The target was a peptidase C39 domain-containing protein from the Microgenomates group, possibly a single domain of it.

Target sequence: MLSSQLISMKPIKQDNPLGCAVACAAFILRITYGESLNLFKNGRNKANSTGFLCKEIIAVLEQIGFKYEYKHVNGKTKKKIRRLNSIVFLRRSKRYPRGHYMVRSANNRWMDPWINFPNKEIEAGCRGRLPERPIYGILEIE

Starting nanobody, numbered sequentially: DVQLVESGGGLVQPGGSLRLSCAASESIASFRRLAWYRQGPGEQRELVAVIFPRGFIIYADSVKGRFTISRDNAKNMVYLLMSNLRPEDTAVYYCNRNGDEPWGQGTQVTVSS

The predicted pose of the binder on its target:
């Protein structure tokens, strides 16, 4: 039984060019980007260089006490990625040369840590539709 | 709807200690997180400490080593033990689940010589 209802969650902007995974974890955990960054092994360097694999995000969430798994997005999983606090990885493309992570938020929206990509003055926000094809879902399990 | 009621604030000299309490109107055992926030004069509310399932704890850098969050599920209580208090810790302190509405009245902590 939930409390009265899920309360709106503020979008979390990424502070590093390859830090979208860090922002998604911060959003799920309701902590700051900086606090989330500290949970990732070698996080500061990776947020400016390689970014993060799905399994690295899962490791952070499991350390906190939330169990997650990742799956390819397909007919069996495409409903599951729409659950609150699911994370998607958007495929590499001209639009997102390194791919991009976004997280499912309340009110059937997606929190985008860099909604105005590639503007250097990074802003976060929420979208009704994914801006690119999702290829992985990072899904909470019981 | 769960009510969270803060208490234990007061006036304290720099270097002093206080323990804040947060009483919940129903069981907190299944909560995914419980947190203390604070809001200083003219400032935005900020996270101070959060305790997660299985006891993982995150503190703001400004309070690490000085503050301790804890919970007592049997009593439906959350605590914030504040030590070595500084003037910049002066704020209204709030207990909250999600970091958003609804907020309680909070409890005022004033650190002044």
């Amino acid at each position: 039984m939930l409390s009265s209802q899920l309360i709106s969650m503020k979008p979390i902007k990424q502070d590093n060019p390859l830090g979208c995974a860090v922002a998604c974890a911060a959003f799920i955990l309701r902590i700051t980007y900086g606090e989330s960054l500290n949970l990732f092994k070698n996080g500061r360097n990776k947020a400016n260089s390689t970014g993060f694999l799905c399994k690295e995000i899962i490791a952070v969430l499991e350390q906190i006490g939330f169990k997650y798994e990742y799956k390819h997005v397909n007919g069996k999983t495409k409903k599951k990625i729409r659950r609150l606090n699911s994370i998607v990885f958007l495929r590499r493309s001209k639009r997102y040369p390194r791919g991009h992570y976004m997280v499912r938020s309340a009110n059937n929206r997606w929190m985008d840590p860099w909604i105005n990509f590639p503007n250097k003055e990074i802003e976060a926000g929420c979208r009704g539709r994914l801006p690119e094809r999702p290829i992985y879902g990072i899904l909470e399990i019981e | 709807d769960v009510q969270l009621v803060e208490s234990g604030g007061g006036l304290v000299q720099p270097g002093g200690s206080l323990r804040l309490s947060c009483a919940a109107s129903e069981s907190i055992a299944s909560f995914r997180r419980l947190a203390w926030y604070r809001q200083g004069p003219g400032e935005q509310r900020e996270l101070v400490a959060v305790i997660f399932p299985r006891g993982f704890i995150i503190y703001a850098d400004s309070v690490k080593g000085r503050f301790t969050i804890s919970r007592d599920n049997a009593k439906n209580m959350v605590y914030l033990l504040m030590s070595n208090l500084r003037p910049e810790d002066t704020a209204v302190y709030y207990c909250n689940r999600n970091g958003d509405e609804p907020w309680g009245q909070g409890t005022q902590v004033t650190v002044s010589s």

All structures and changes in binding were computed, and none was confirmed by measurement.

## Mutant 1: R32M, D100V, E101F

In the starting binder, the first parent, R32 lay against target F66 and formed a salt bridge with target E140. D100 paired with target R30 and touched target I7, which E101 only grazed.

The predicted outcome was a loss of binding. M32 still reached F66, but V100 and F101 made only glancing contacts. Neutral side chains cannot form salt bridges, and losing those to E140 and R30 probably contributed.

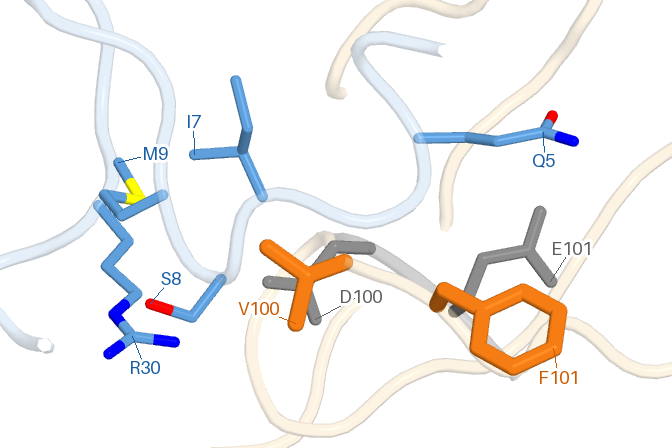
D100V and E101F near target Q5, I7, S8, M9 and R30, with old side chains gray, new ones orange and target residues blue. Dashes in these pictures mark polar contacts in a single prediction; some don't hold up in repeat predictions, and the text doesn't count them.

## Mutant 2: R32Y, F56L

R32 was replaced along with the binder's F56, a CDR2 residue resting on target L39, Q63 and I64.

With these mutations in place, the binder was predicted to underperform the parent badly. No reliable pose emerged. Tyrosine could not supply a positive charge for target E140, although the two mutations' effects were inseparable.

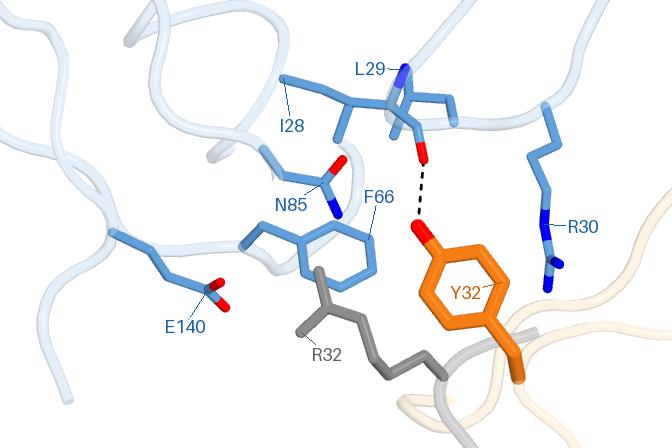
R32Y with target R30, F66 and E140.

## Mutant 3: R33V, F56Y, I58V

The binder's R33, in CDR1, hydrogen-bonded to the backbone of target L29 and R30. Its F56 and I58 shared target L39, and I58 also touched target I31 and E35.

When these mutations were introduced, the modelled complex was much weaker, and its geometry was uncertain. Shortening two interface side chains may have left too little surface in contact.

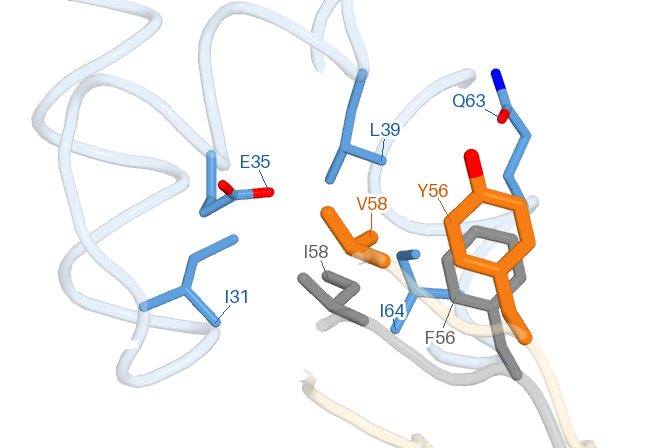
F56Y and I58V with target I31, E35, L39, Q63 and I64.

## Mutant 4: R32A, F52W, F56L, D100G

The binder's F52 sat on a hydrophobic patch formed by target L29, I64 and F66. It changed together with F56 and the salt-bridging R32 and D100.

Predicted binding deteriorated sharply, and the binder could not be placed with confidence. Alanine and glycine offered nothing to the target's charges, and tryptophan may have fitted the patch poorly.

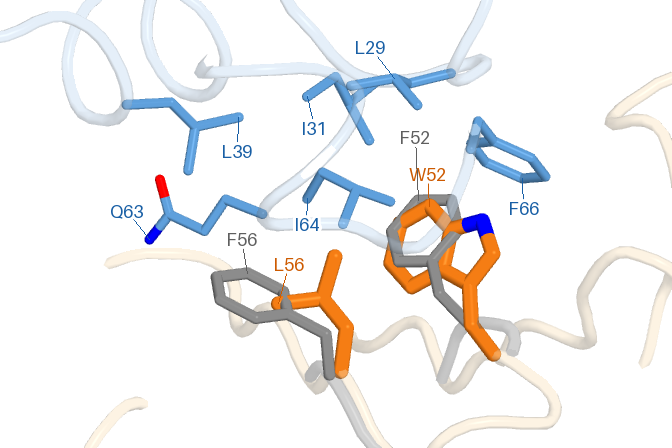
F52W and F56L laid onto the parent's pose, with target L29, I31, L39, Q63, I64 and F66.

## Mutant 5: R33H, V50F, R97G

In the parent, R33 bonded to the target backbone, V50 brushed target I31, and R97 had no lasting contact.

Computed affinity stood below the parent's. H33 kept the bond to target L29, and F50 reached target I31 and E35. Despite some gains nearby, the binder's F52, F56 and I58 lost touch with target F66, L39 and I31, respectively. The added ring may have disturbed its neighbors' packing.

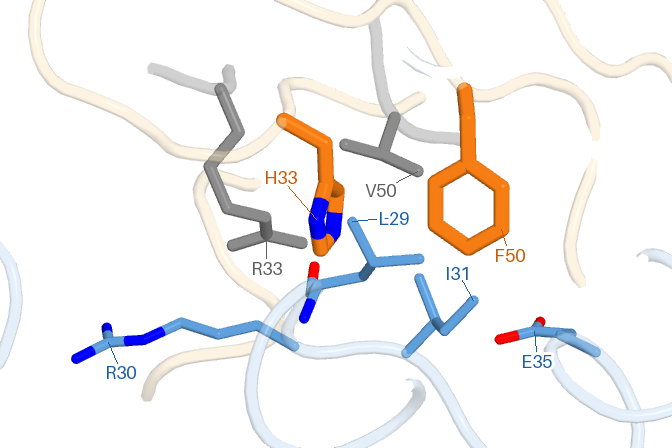
R33H and V50F with target L29, R30, I31 and E35.

## Mutant 6: F56D, I58V, E101L

The binder's F56 and I58 covered the target surface around L39, while E101 lay at the fringe, by target I7.

This mutant ended up binding far worse in the prediction. L101 settled against I7, but D56 retained only target I64, and V58 only target I31 and E35. Withdrawing from L39 while putting a charge beside hydrophobic I64 was a plausible cause.

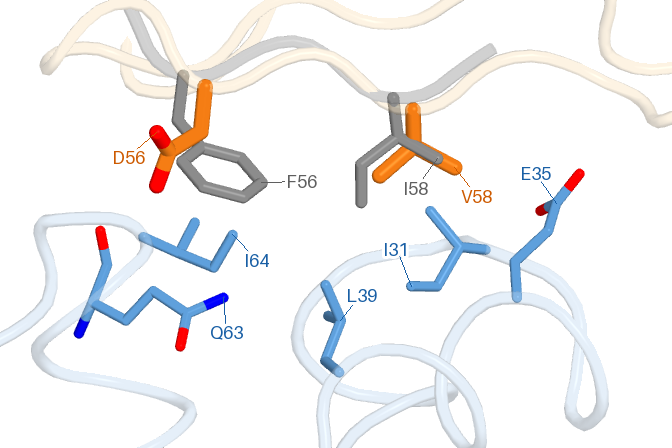
I58V and F56D with target I31, E35, L39, Q63 and I64.

## Mutant 7: R54S, N98G, E101D

The binder's R54 skimmed target G65, and E101 skimmed target I7. N98, in CDR3, hydrogen-bonded to target R30 through its own backbone.

The predicted outcome was a gain in binding, and this mutant became the parent. S54 hydrogen-bonded to the backbone of target I64, G98 preserved the bond to R30, and D101 made no stable contact. The binder's R33 now bonded to the backbone of target I28, though close to the positive charge of R30. Serine's short reach probably suited the nearby backbone, but no mutation was tested alone.

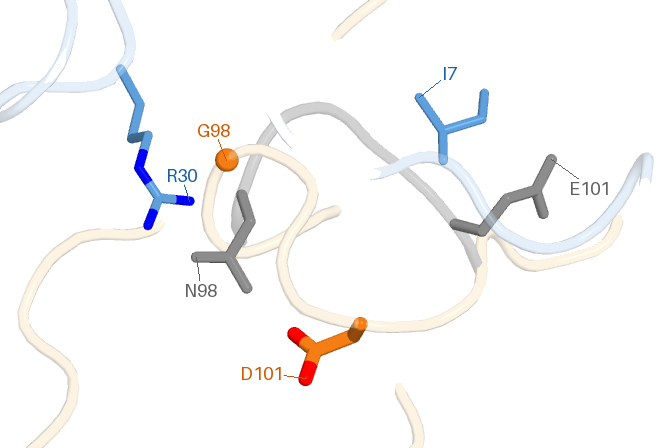
N98G and E101D with target I7 and R30.

## Mutant 8: R33S, G98A, P102D

The new parent's R33 and G98 both engaged target R30, with R33 also bonding to target I28. P102 had no regular contact.

With these mutations, the binder was predicted to fall far short of the parent. S33 and D102 held no steady contact, and A98 touched R30 without the backbone bond. The binder's D100 also lost its salt bridge, suggesting that the whole arrangement around R30 had loosened.

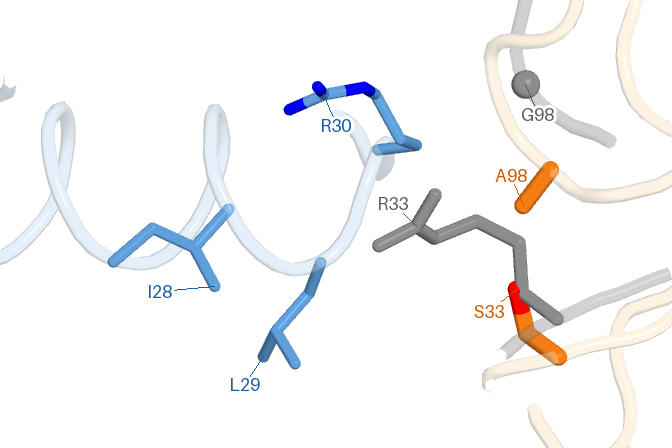
R33S and G98A with target I28, L29 and R30.

## Mutant 9: R33W, F52W, G98S

The binder's R33 and G98, at target R30, changed together with F52 on the adjoining hydrophobic patch.

The computed complex was much weaker and had no dependable pose. Two tryptophans may have been too bulky for these neighboring sites, though no contacts were available to show it.

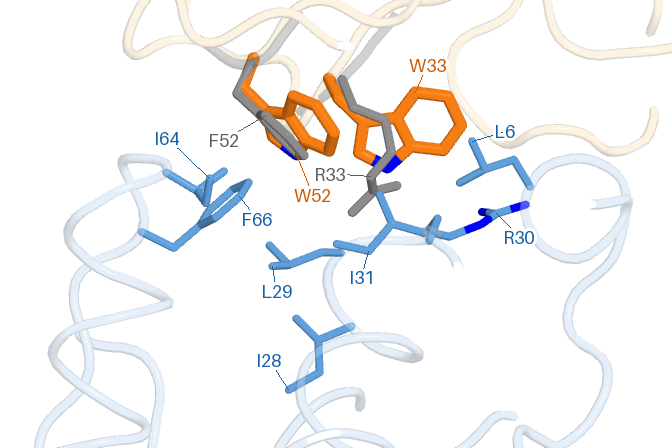
F52W and R33W with target I28, L29, R30, I31, I64 and F66.

## Mutant 10: A29S, S54R, I58L, G98N

Two mutations restored starting residues, replacing S54 and G98, which hydrogen-bonded to target I64 and R30. The binder's I58 spanned target I31, E35 and L39, while its A29 had no settled contact.

Predicted binding deteriorated. The pose shifted, R54 and N98 touched the target without those hydrogen bonds, and L58 kept only I31. Leucine matches isoleucine in size but branches differently, so shape may have mattered alongside the lost bonds.

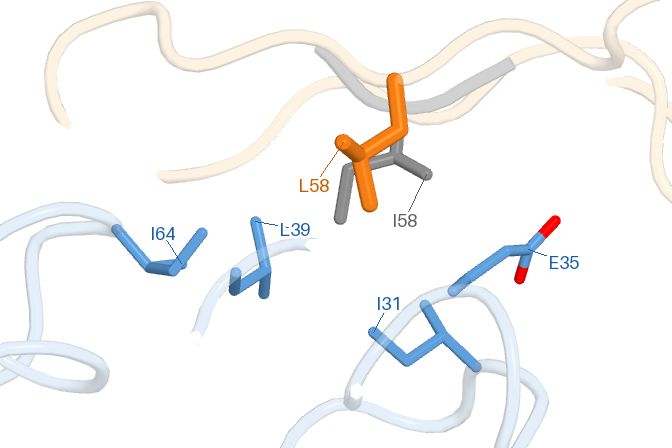
I58L with target I31, E35, L39 and I64.

## Mutant 11: R33M, G98L, G99D

The binder's R33 and G98 lay at target R30, and G99 lightly touched target S8 and R30.

Modelled affinity stood far below the parent's. M33 lay against target F66, and L98 kept the backbone bond while pressing on R30. D99 found no partner, and the binder's D100 lost its salt bridge. Replacing consecutive glycines may have distorted the CDR3 loop that presented this acid.

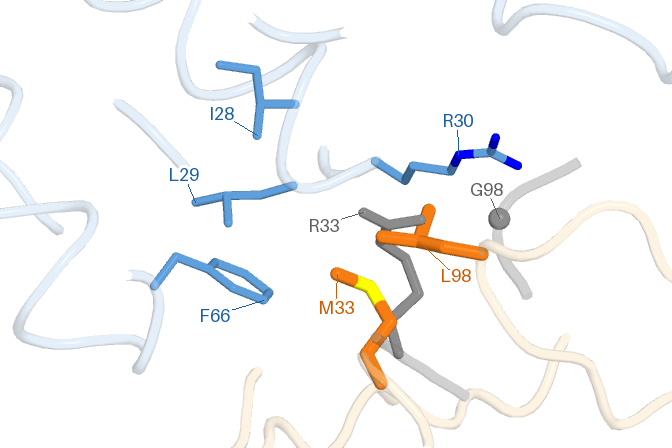
R33M and G98L with target I28, L29, R30 and F66.

## Mutant 12: V50L, I58Y, R97Q

The binder's V50 and R97 made marginal contact with target I31 and R30, respectively. I58 packed against I31 and the target helix bearing E35 and L39.

The mutant was predicted to bind far worse, and no convincing pose was found. Enlarging two residues beside I31 may have crowded the interface.

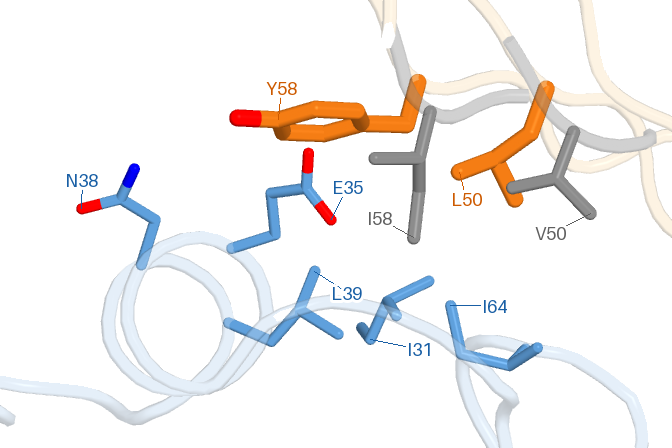
I58Y and V50L with target I31, E35, N38, L39 and I64.

## Mutant 13: R32K, F52W

The binder's R32 and F52 both rested on target F66, with R32 also pairing with target E140.

The predicted outcome was a large loss of binding. K32 kept the charge but scarcely reached either partner, suggesting that arginine's length and broad tip mattered. W52 added target I31 to its contacts, yet the binder's R33 lost its bond to target I28 and D100 its salt bridge. The larger ring may have wedged the surfaces apart.

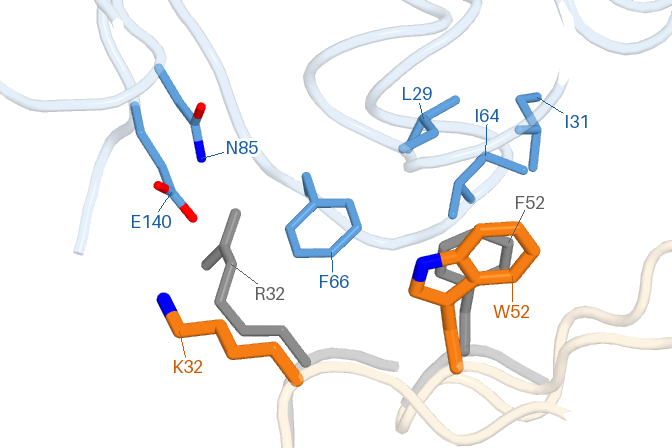
F52W and R32K with target L29, I31, I64, F66 and E140.

## Mutant 14: F52L, S54T, F56Y

These three CDR2 residues converged on target I64, F52 and F56 by packing and S54 by a hydrogen bond.

With the mutations in place, the binder was predicted to trail the parent by a wide margin. Its placement was too uncertain to reveal why, though leucine may have covered the hydrophobic patch less well than a flat ring.

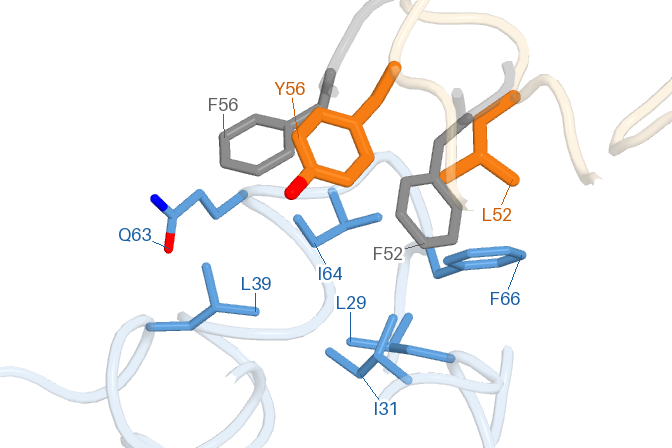
F52L and F56Y with target L29, I31, L39, Q63, I64 and F66.

## Mutant 15: R33M, F52Y

The binder's R33 bonded to target I28 but put a positive charge beside target R30. F52 occupied the hydrophobic patch without any polar group.

When these mutations were introduced, the modelled complex was tighter, and both were carried forward. Y52 kept the ring's contacts and added a hydrogen bond to the backbone of target L29. M33 lay along target L29 and R30, presumably easing the repulsion. R33M had also appeared in mutant 11, so any benefit from it seemed to depend on the accompanying mutations.

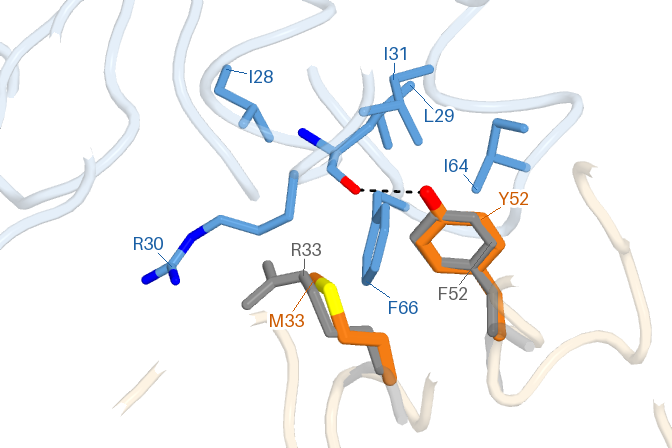
F52Y and R33M with target I28, L29, R30, I31, I64 and F66.

## Mutant 16: L34M, V50T, F56S, D100E

In the parent, L34 had no persistent target contact and V50 grazed target I31. F56 covered target L39, Q63 and I64, and D100 paired with target R30.

Predicted binding improved, and all four mutations were kept. The longer E100 held the salt bridge while also reaching target I7. S56 hydrogen-bonded to the backbone of target I64, and the binder's I58 extended its packing to that residue. M34 and T50 made little or no contact. A ring at position 56 thus appeared dispensable, perhaps because serine added a bond while I58 still covered L39.

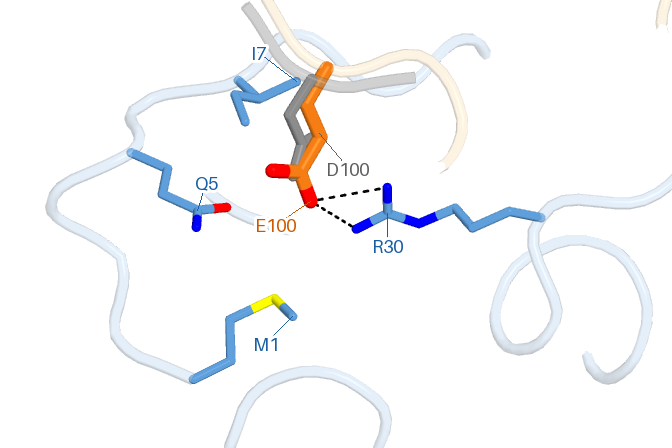
D100E with target M1, Q5, I7 and R30.

## What the predictions favored

Mutant 16 was the best design overall, predicted to bind far better than the starting nanobody, with a confidently modelled interface.

Final sequence: DVQLVESGGGLVQPGGSLRLSCAASESIASFRMMAWYRQGPGEQRELVATIYPSGSIIYADSVKGRFTISRDNAKNMVYLLMSNLRPEDTAVYYCNRGGEDPWGQGTQVTVSS

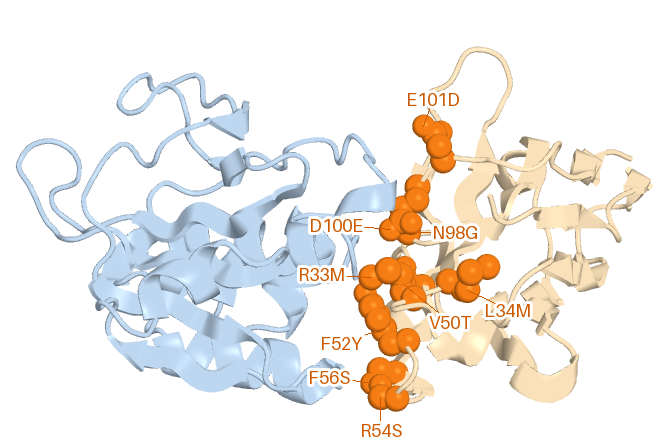
The whole final complex, with the target pale blue, the binder pale orange and side chains that differ from the start as orange spheres.

Since mutations always came in groups, the preferences at individual positions were inferences. The predictions favored a hydrophobic core flanked by salt bridges. Binder position 52 called for a medium-sized aromatic ring on target L29, I64 and F66, ideally tyrosine with its bond to the backbone. Isoleucine at 58 covered target I31, E35, L39 and I64, and framework L47 also packed against I31. On the flanks, arginine at 32 paired with target E140, and an acid at 100, glutamate in the best design, paired with target R30.

Around that core, the models favored serines at binder positions 54 and 56 to bond with the backbone of target I64. Neutral methionine at 33 and glycine at 98 suited the space beside target R30. The changes to avoid were those seen only in mutants with weaker predicted binding: tryptophan or leucine at 52, a bulkier residue at 50, replacement of R32, I58 or G98, and removal of the acid at 100.